# Side-chain replacements in a minibinder against ribosomal protein uS7

The target was small ribosomal subunit protein uS7 from Cytophaga hutchinsonii.

Target sequence: MRKAKPKKRYLLPDPKFSDTMVTKFVNSLMYDGKKSTAYSIFYDAVALVEKKTSESGLEVWKKALNNVSPQVEVRSRRVGGSTFQVPTEVRPDRKMALGMKWLINYARSRGEKTMTDKLAGEIISASKGEGAAVKKRDDVHRMAEANKAFSHFRF

Starting binder sequence: DEIKRYFRGAAIELMQLLGQINFEAMLEASKKYLKKAEEVGAKYYARHFRKLIKTLERILAEMARQ

Predicted starting complex, target first:
């Protein structure tokens, strides 16, 4: 048996769309290990998105993820005994994971009654370049822009 | 050497404000530091503060249109 690197774990595609992105998103959405509940919430949210937009709910969701997924994230950096929040370029394999995290977290902060409604609302807003998750991405990208202009003054 | 020490302190302040995403405070501080750079003839620092001010003004203008 060949042993060169840690074995990567494969995610199975979801049973409805046959898409590993769906599986990854549902795993991030899952609360208290309740996988079937998380799948129901996602599938119902996608159906609601489709009803409200008259577009493929799955494709609207993918567009929302693309709009939320950042090029830059904030990390703490220690310089001379002080800690600073510094924008850092995101590796390609982490961009999607961050987009999923932000879309879910900001959906949870919405005022709608159910998680299904919250998620559908944030998906629709993010697909249009709106909503709190996209605002988070925009704030971090503005921080990165200012940091780039500031780079000549850094330690 | 004294000039470098002064602007190292400026960089620390601006890094803290950047981490707070406080572009308005960054703009005000940058204007203060530009004035100081001009007073002491520090052309390198003055040039870069002018560029930073321009970027911050554009960011704030874009945010105001929201």
């Amino acid at each position: 048996m060949r042993k060169a690197k840690p074995k990567k774990r494969y995610l199975l595609p979801d049973p409805k769309f046959s898409d590993t992105m769906v599986t990854k998103f549902v795993n991030s959405l899952m609360y208290d290990g309740k996988k079937s509940t998380a799948y129901s919430i996602f599938y119902d949210a996608v159906a609601l998105v489709e009803k409200k937009t008259s577009e493929s709910g799955l494709e609207v969701w993918k567009k929302a993820l693309n709009n939320v997924s950042p090029q830059v994230e904030v990390r703490s950096r220690r310089v001379g005994g002080s800690t600073f929040q510094v924008p850092t370029e995101v590796r390609p394999d982490r961009k999607m994971a961050l987009g999923m995290k932000w879309l879910i977290n900001y959906a949870r902060s919405r005022g709608e009654k159910t998680m299904t409604d919250k998620l559908a609302g944030e998906i629709i807003s993010a697909s249009k370049g709106e909503g709190a998750a996209v605002k988070k991405r925009d704030d971090v990208h503005r921080m990165a822009e200012a940091n780039k202009a500031f780079s000549h003054f850094r330690f | 050497d004294e000039i470098k020490r002064y602007f190292r302190g400026a960089a620390i302040e601006l890094m803290q404000l950047l981490g707070q995403i406080n572009f308005e405070a960054m703009l005000e501080a940058s204007k203060k530091y530009l004035k100081k750079a001009e007073e002491v003839g520090a052309k390198y620092y003055a040039r870069h503060f002018r560029k930073l001010i321009k970027t911050l003004e554009r960011i704030l203008a874009e945010m105001a249109r929201q």

All structures and binding outcomes described here were predicted by computation, and none was measured in an assay.

## G19Y

The first mutant put tyrosine at binder G19, a helix 1 residue that grazed target Q85 and M143. With G19Y, the binder likely ranked far below its parent, the starting design. Y19 rested on Q85 and binder I21 reached M143, but binder I12 lost target F84 and M15 lost target F155. The added bulk probably disturbed the seating of helix 1.

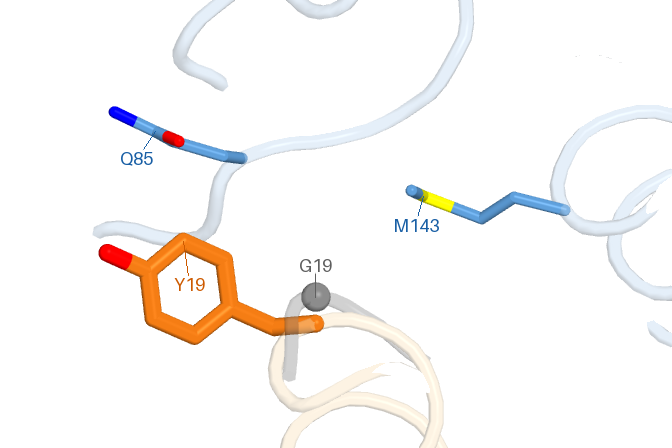
G19Y, with the old residue in gray, the new one in orange and target Q85 and M143 in blue. In every panel, a dashed line is a polar contact in that particular model; the text goes by what most predictions agree on, which may be fewer bonds.

## K4R/K31R/T55R

Arginine replaced binder K4 and K31, which had no stable target partners, and T55, which lay against target E145 and A149 from helix 3. Binding was expected to decrease relative to the parent. R4 and R31 stayed unengaged, and R55 only brushed target E145, K148 and A149. Binder L18 and M26 gained target F150, while M15 lost target F155, a possible source of the decline.

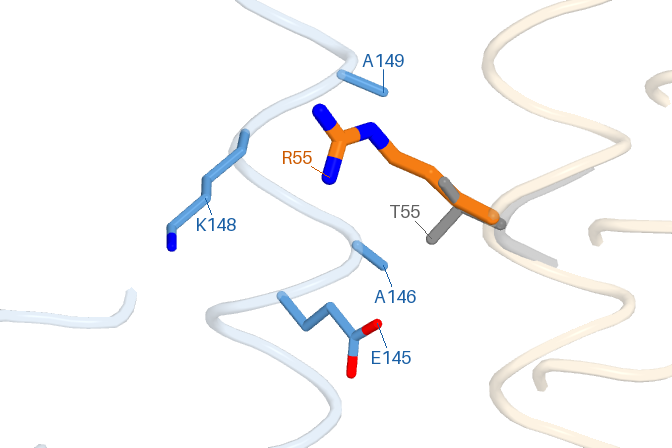
T55R beside target E145, A146, K148 and A149.

## I21F/H48L/T55R

T55R was next combined with replacements of binder loop residue I21, which skimmed target D139 and M143, and H48, which contacted target H152 and F153. Predicted affinity was lower than the parent's. F21 lay across target D139, V140 and M143, L48 kept both partners, and R55 again made only glancing contact. These contacts did not explain the loss.

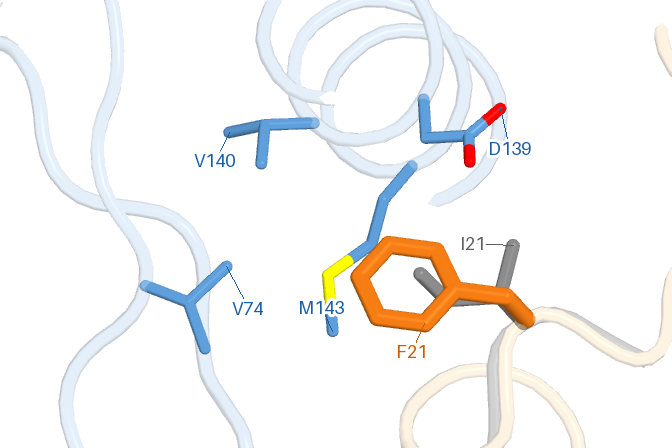
I21F with target V74, D139, V140 and M143.

## M15G

This replacement removed a helix 1 side chain that touched target F84, F150 and F155. The modelled complex seemed more loosely bound. G15 hardly reached the target, and binder I12 and Q16 both lost F84, suggesting that methionine had filled the space among the aromatic rings and supported its neighbors.

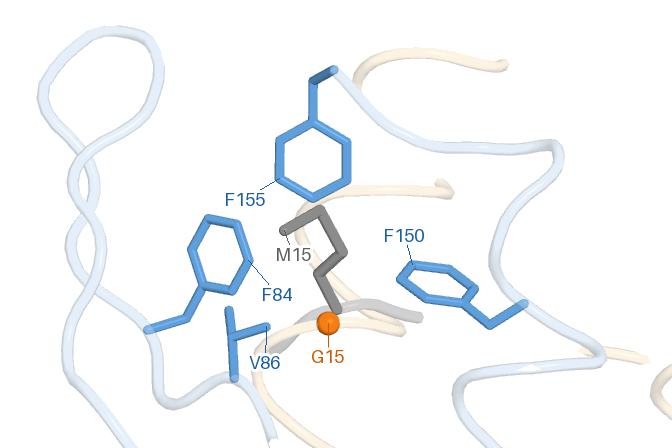
M15G among target F84, V86, F150 and F155.

## L18Y

Tyrosine replaced binder L18, which sat in helix 1 against target M143 and N147. Predicted binding went down sharply. No reliable bound arrangement emerged, perhaps because the site was too closely fitted to leucine to accept a long, rigid ring.

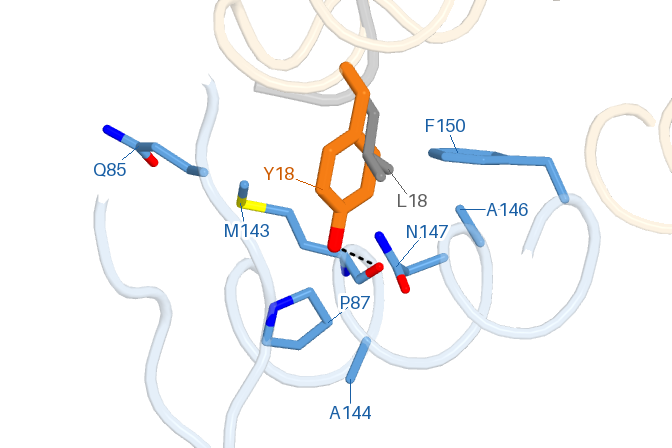
L18Y near target M143, A146, N147 and F150.

## M15L/F49W/T55K

Three binder positions changed: M15 among the target's phenylalanines, F49 against target F153, and T55 against target E145 and A149. The result was likely a poorer binder than the parent. W49 and K55 retained those partners, whereas L15 held target F84 and F155 but missed F150. Leucine's shorter reach may have mattered, although it was not tested alone.

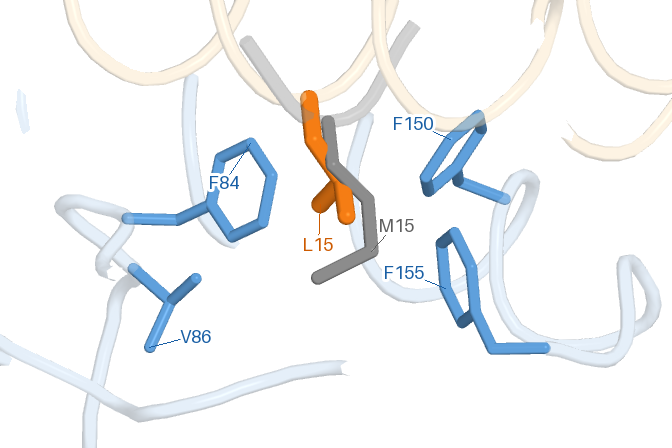
M15L among target F84, V86, F150 and F155.

## R8K

Binder R8, which leaned on target F155 from helix 1, became lysine. The mutant likely ranked alongside the parent as a binder and was not retained. K8 kept the contact, presumably because either residue could offer the ring an aliphatic stem.

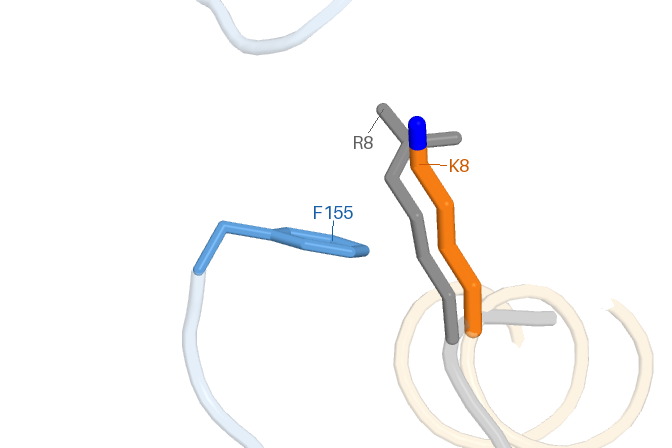
R8K next to target F155.

## L14K/L18A/K51R

This mutant altered binder L14, which touched target F150, L18, which touched target M143 and N147, and the unengaged K51. Binding was expected to decrease greatly relative to the parent. The binder could not be placed with confidence. A charge beside F150 and a truncated side chain at position 18 plausibly undermined the hydrophobic face of helix 1.

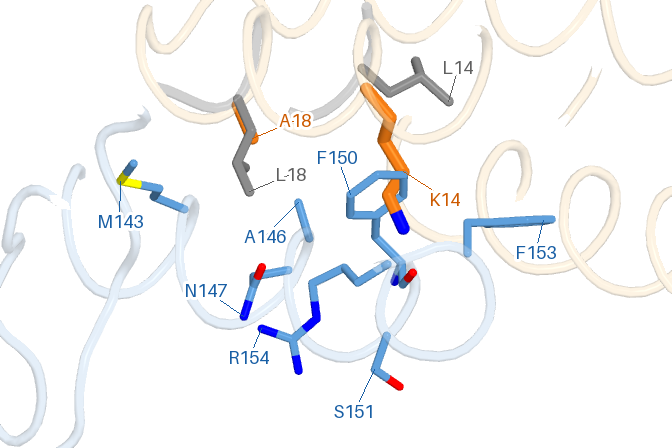
L18A and L14K laid onto the parent's pose, with target M143, N147, F150 and F153.

## R8M/I12F/I21F

Hydrophobic replacements were made at binder R8, adjoining target F155, at I12, adjoining target F84 and F155, and at I21, on the edge of target D139 and M143. Predicted affinity was higher, and this mutant became the parent. M8 and F12 kept their positions' partners, while F21 spread over target D139, V140 and M143. Broader nonpolar contact probably helped, but no single replacement could be credited.

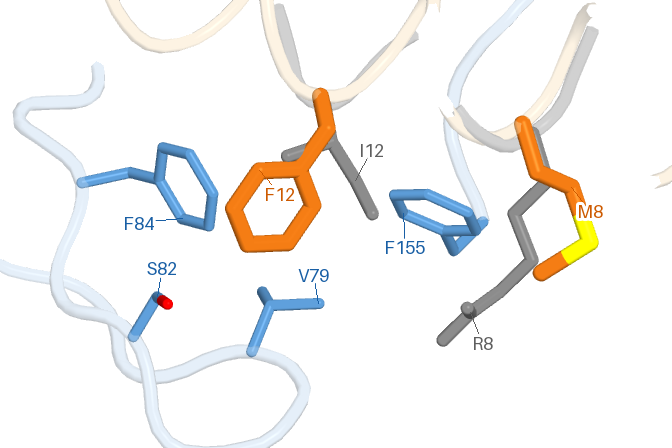
I12F and R8M with target V79, S82, F84 and F155.

## G19V/L52D/I59M

Binder G19, near target Q85 and M143, changed together with two helix 3 residues: L52, against target A149, F150 and F153, and I59, against target R142, E145 and A146. The modelled complex seemed far more loosely bound. The binder shifted, leaving V19 without a partner, D52 on F150 and hydrogen-bonded to target H152, and M59 touching F150 instead of R142. Binder L14 and M15 lost F150. A carboxylate in this nonpolar patch was a plausible cause.

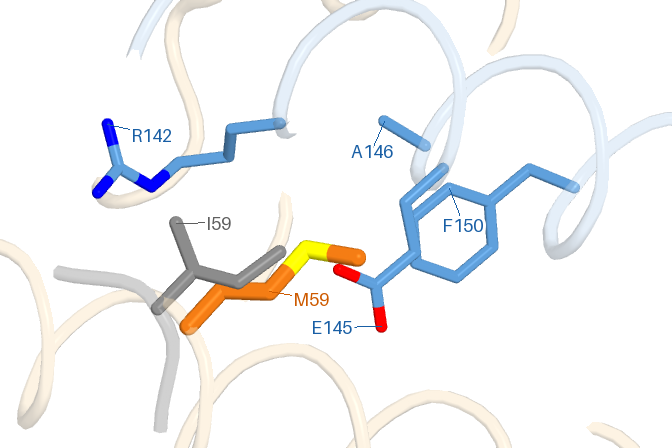
I59M with target R142, E145, A146 and F150.

## A11V/F12Y/F23M

In the parent, binder A11 met target F153 and F155, F12 met target F84 and F155, and F23 in helix 2 met target R142, M143 and A146. With all three replaced, predicted binding went down. V11 and Y12 kept their partners and Y12 added target V79, but M23 lost R142. That loss, or crowding by valine, may have outweighed the gain.

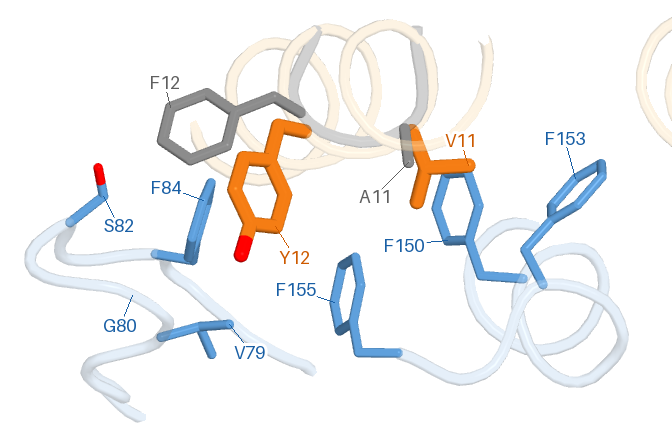
F12Y and A11V with target V79, F84, F153 and F155.

## M26A

Alanine replaced binder M26, a helix 2 residue with no lasting target contact. This was likely a better binder, and it became the parent. A26 was also unengaged, but binder K4, L18 and Y44 gained contacts with target F155, A146 and the R154 backbone, respectively. Binder Q16, L18 and F23 lost target F84, M143 and A146, respectively. The effect appeared indirect, perhaps a resettling of the helices.

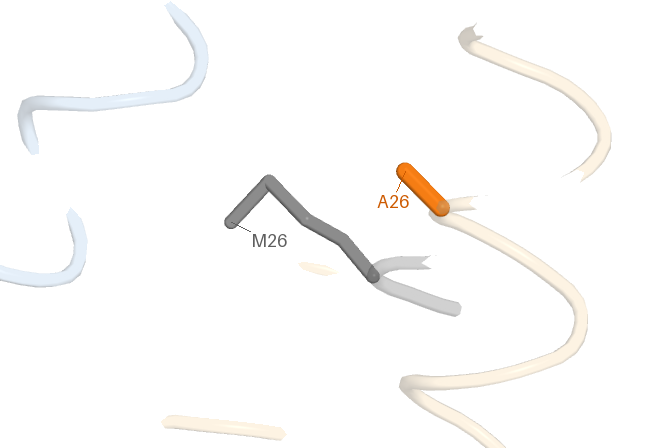
M26A, with no target residue close enough to be drawn.

## L18M/Y44A/L52I

These replacements affected binder L18, now against target A146 and N147, Y44, hydrogen-bonded to the backbone of target H152 and R154, and L52, against target A146, A149 and F150. The binder likely ranked far below the parent. No dependable pose was found, hinting that hydrophobicity could not substitute for leucine's shape, although Y44A may have contributed.

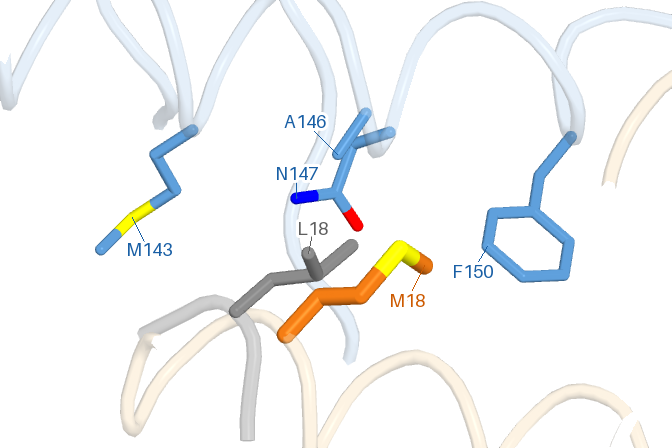
L18M near target M143, A146, N147 and F150.

## Y44E

Binder Y44, the helix 3 residue bonded to the target backbone, was then replaced alone. Binding was expected to stay level with the parent, which was kept. E44 made no persistent contact, but binder Y45 bonded to the backbone of target R154 and F49 met target F153, possibly compensating.

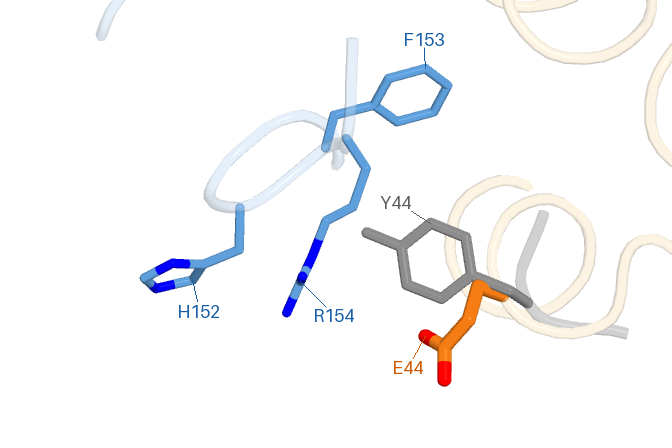
Y44E beside target H152, F153 and R154.

## F21S/L52I/T55S

Serine replaced binder F21, which covered target D139, V140 and M143, and T55, which touched target E145, while L52 again became isoleucine. Predicted affinity was much lower than the parent's. The bound position was uncertain. Losing the loop's ring or adding β-branching at position 52 could each have spoiled the fit.

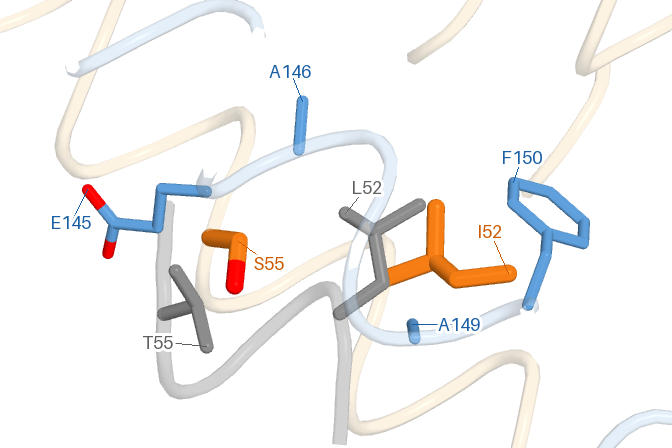
L52I and T55S with target E145, A146, A149 and F150.

## L18Q/L56A/Q66H

Binder L18, against target A146 and N147, was replaced along with L56 and Q66, which lightly touched target A146 and R142, respectively. The modelled complex seemed far more loosely bound. It had no well-defined arrangement, consistent with a need for leucine at position 18.

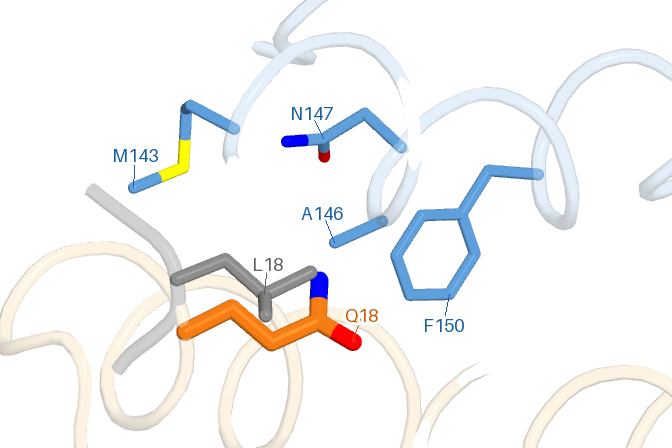
L18Q near target M143, A146, N147 and F150.

## Q16G/K51D/T55R

This mutant changed binder Q16 and K51, neither steadily engaged, and T55, which rested on target E145. Predicted binding went up, and the mutant became the parent. G16 remained free, D51 met target A149, and R55 formed a salt bridge with E145 while lying along target A146 and the like-charged K148. Binder I59 regained E145 and A146. Because T55R had appeared in two poorer mutants, its value probably depended on context, with D51, one turn away, perhaps orienting it.

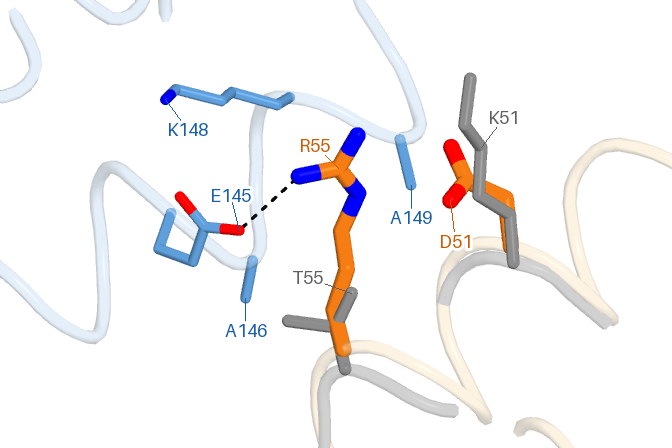
T55R and K51D with target E145, A146, K148 and A149.

## F21L/H48V/R55E

The replaced binder residues were F21, on target D139, V140 and M143, H48, on target F153, and R55, paired with target E145. The mutant was likely a poorer binder than the parent. V48 added target F150, but L21 no longer reached V140, and E55 faced the like charge of E145. Repulsion and reduced loop coverage were both plausible causes.

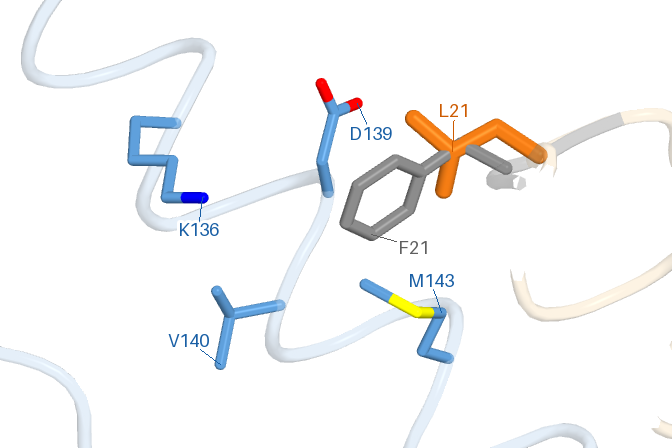
F21L with target K136, D139, V140 and M143.

## F12Y/I59E/M63R

Binder F12 contacted target S82, F84 and F155, I59 contacted target R142, E145 and A146, and M63 contacted R142. With all three replaced, the binder likely ranked far below the parent. No trustworthy pose resulted. In the parent's geometry, E59 would have approached E145 and R63 would have approached R142, suggesting repulsion at both sites.

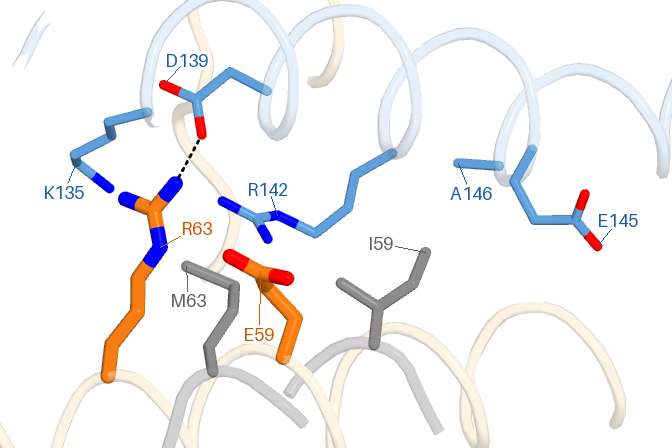
I59E and M63R with target D139, R142, E145 and A146.

## The final design

The best design was the Q16G/K51D/T55R mutant, which also carried R8M/I12F/I21F and M26A. It was predicted to bind far better than the starting design, with a confidently modelled interface.

Final binder sequence: DEIKRYFMGAAFELMGLLGQFNFEAALEASKKYLKKAEEVGAKYYARHFRDLIKRLERILAEMARQ

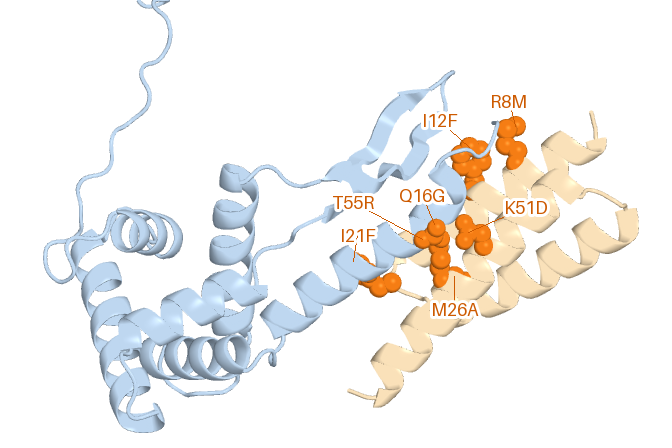
The final complex, with the target in pale blue, the binder in pale orange and side chains that differ from the start as orange spheres.

## What the predictions favored

The predictions favored a nonpolar helix 1 face, made of binder M8, A11, F12, L14 and M15, against target F84, F150, F153 and F155. Along the target helix, they favored leucines at binder positions 18 and 52 near target A146, and phenylalanines at 21 and 23 near target M143. Target E145 was matched by binder R58 and by R55 accompanied by D51, while target R142 paired with binder E62 and lay against the nonpolar I59 and M63. Away from the interface, alanine was preferred to methionine at binder position 26, and positions 8 and 44 tolerated some change.

The predictions disfavored every mutant that replaced binder L18 or L52, enlarged G19 or shortened M15. They also went against charges at binder positions 14, 52, 59 and 63 and an acid at 55, although that evidence came only from combined replacements.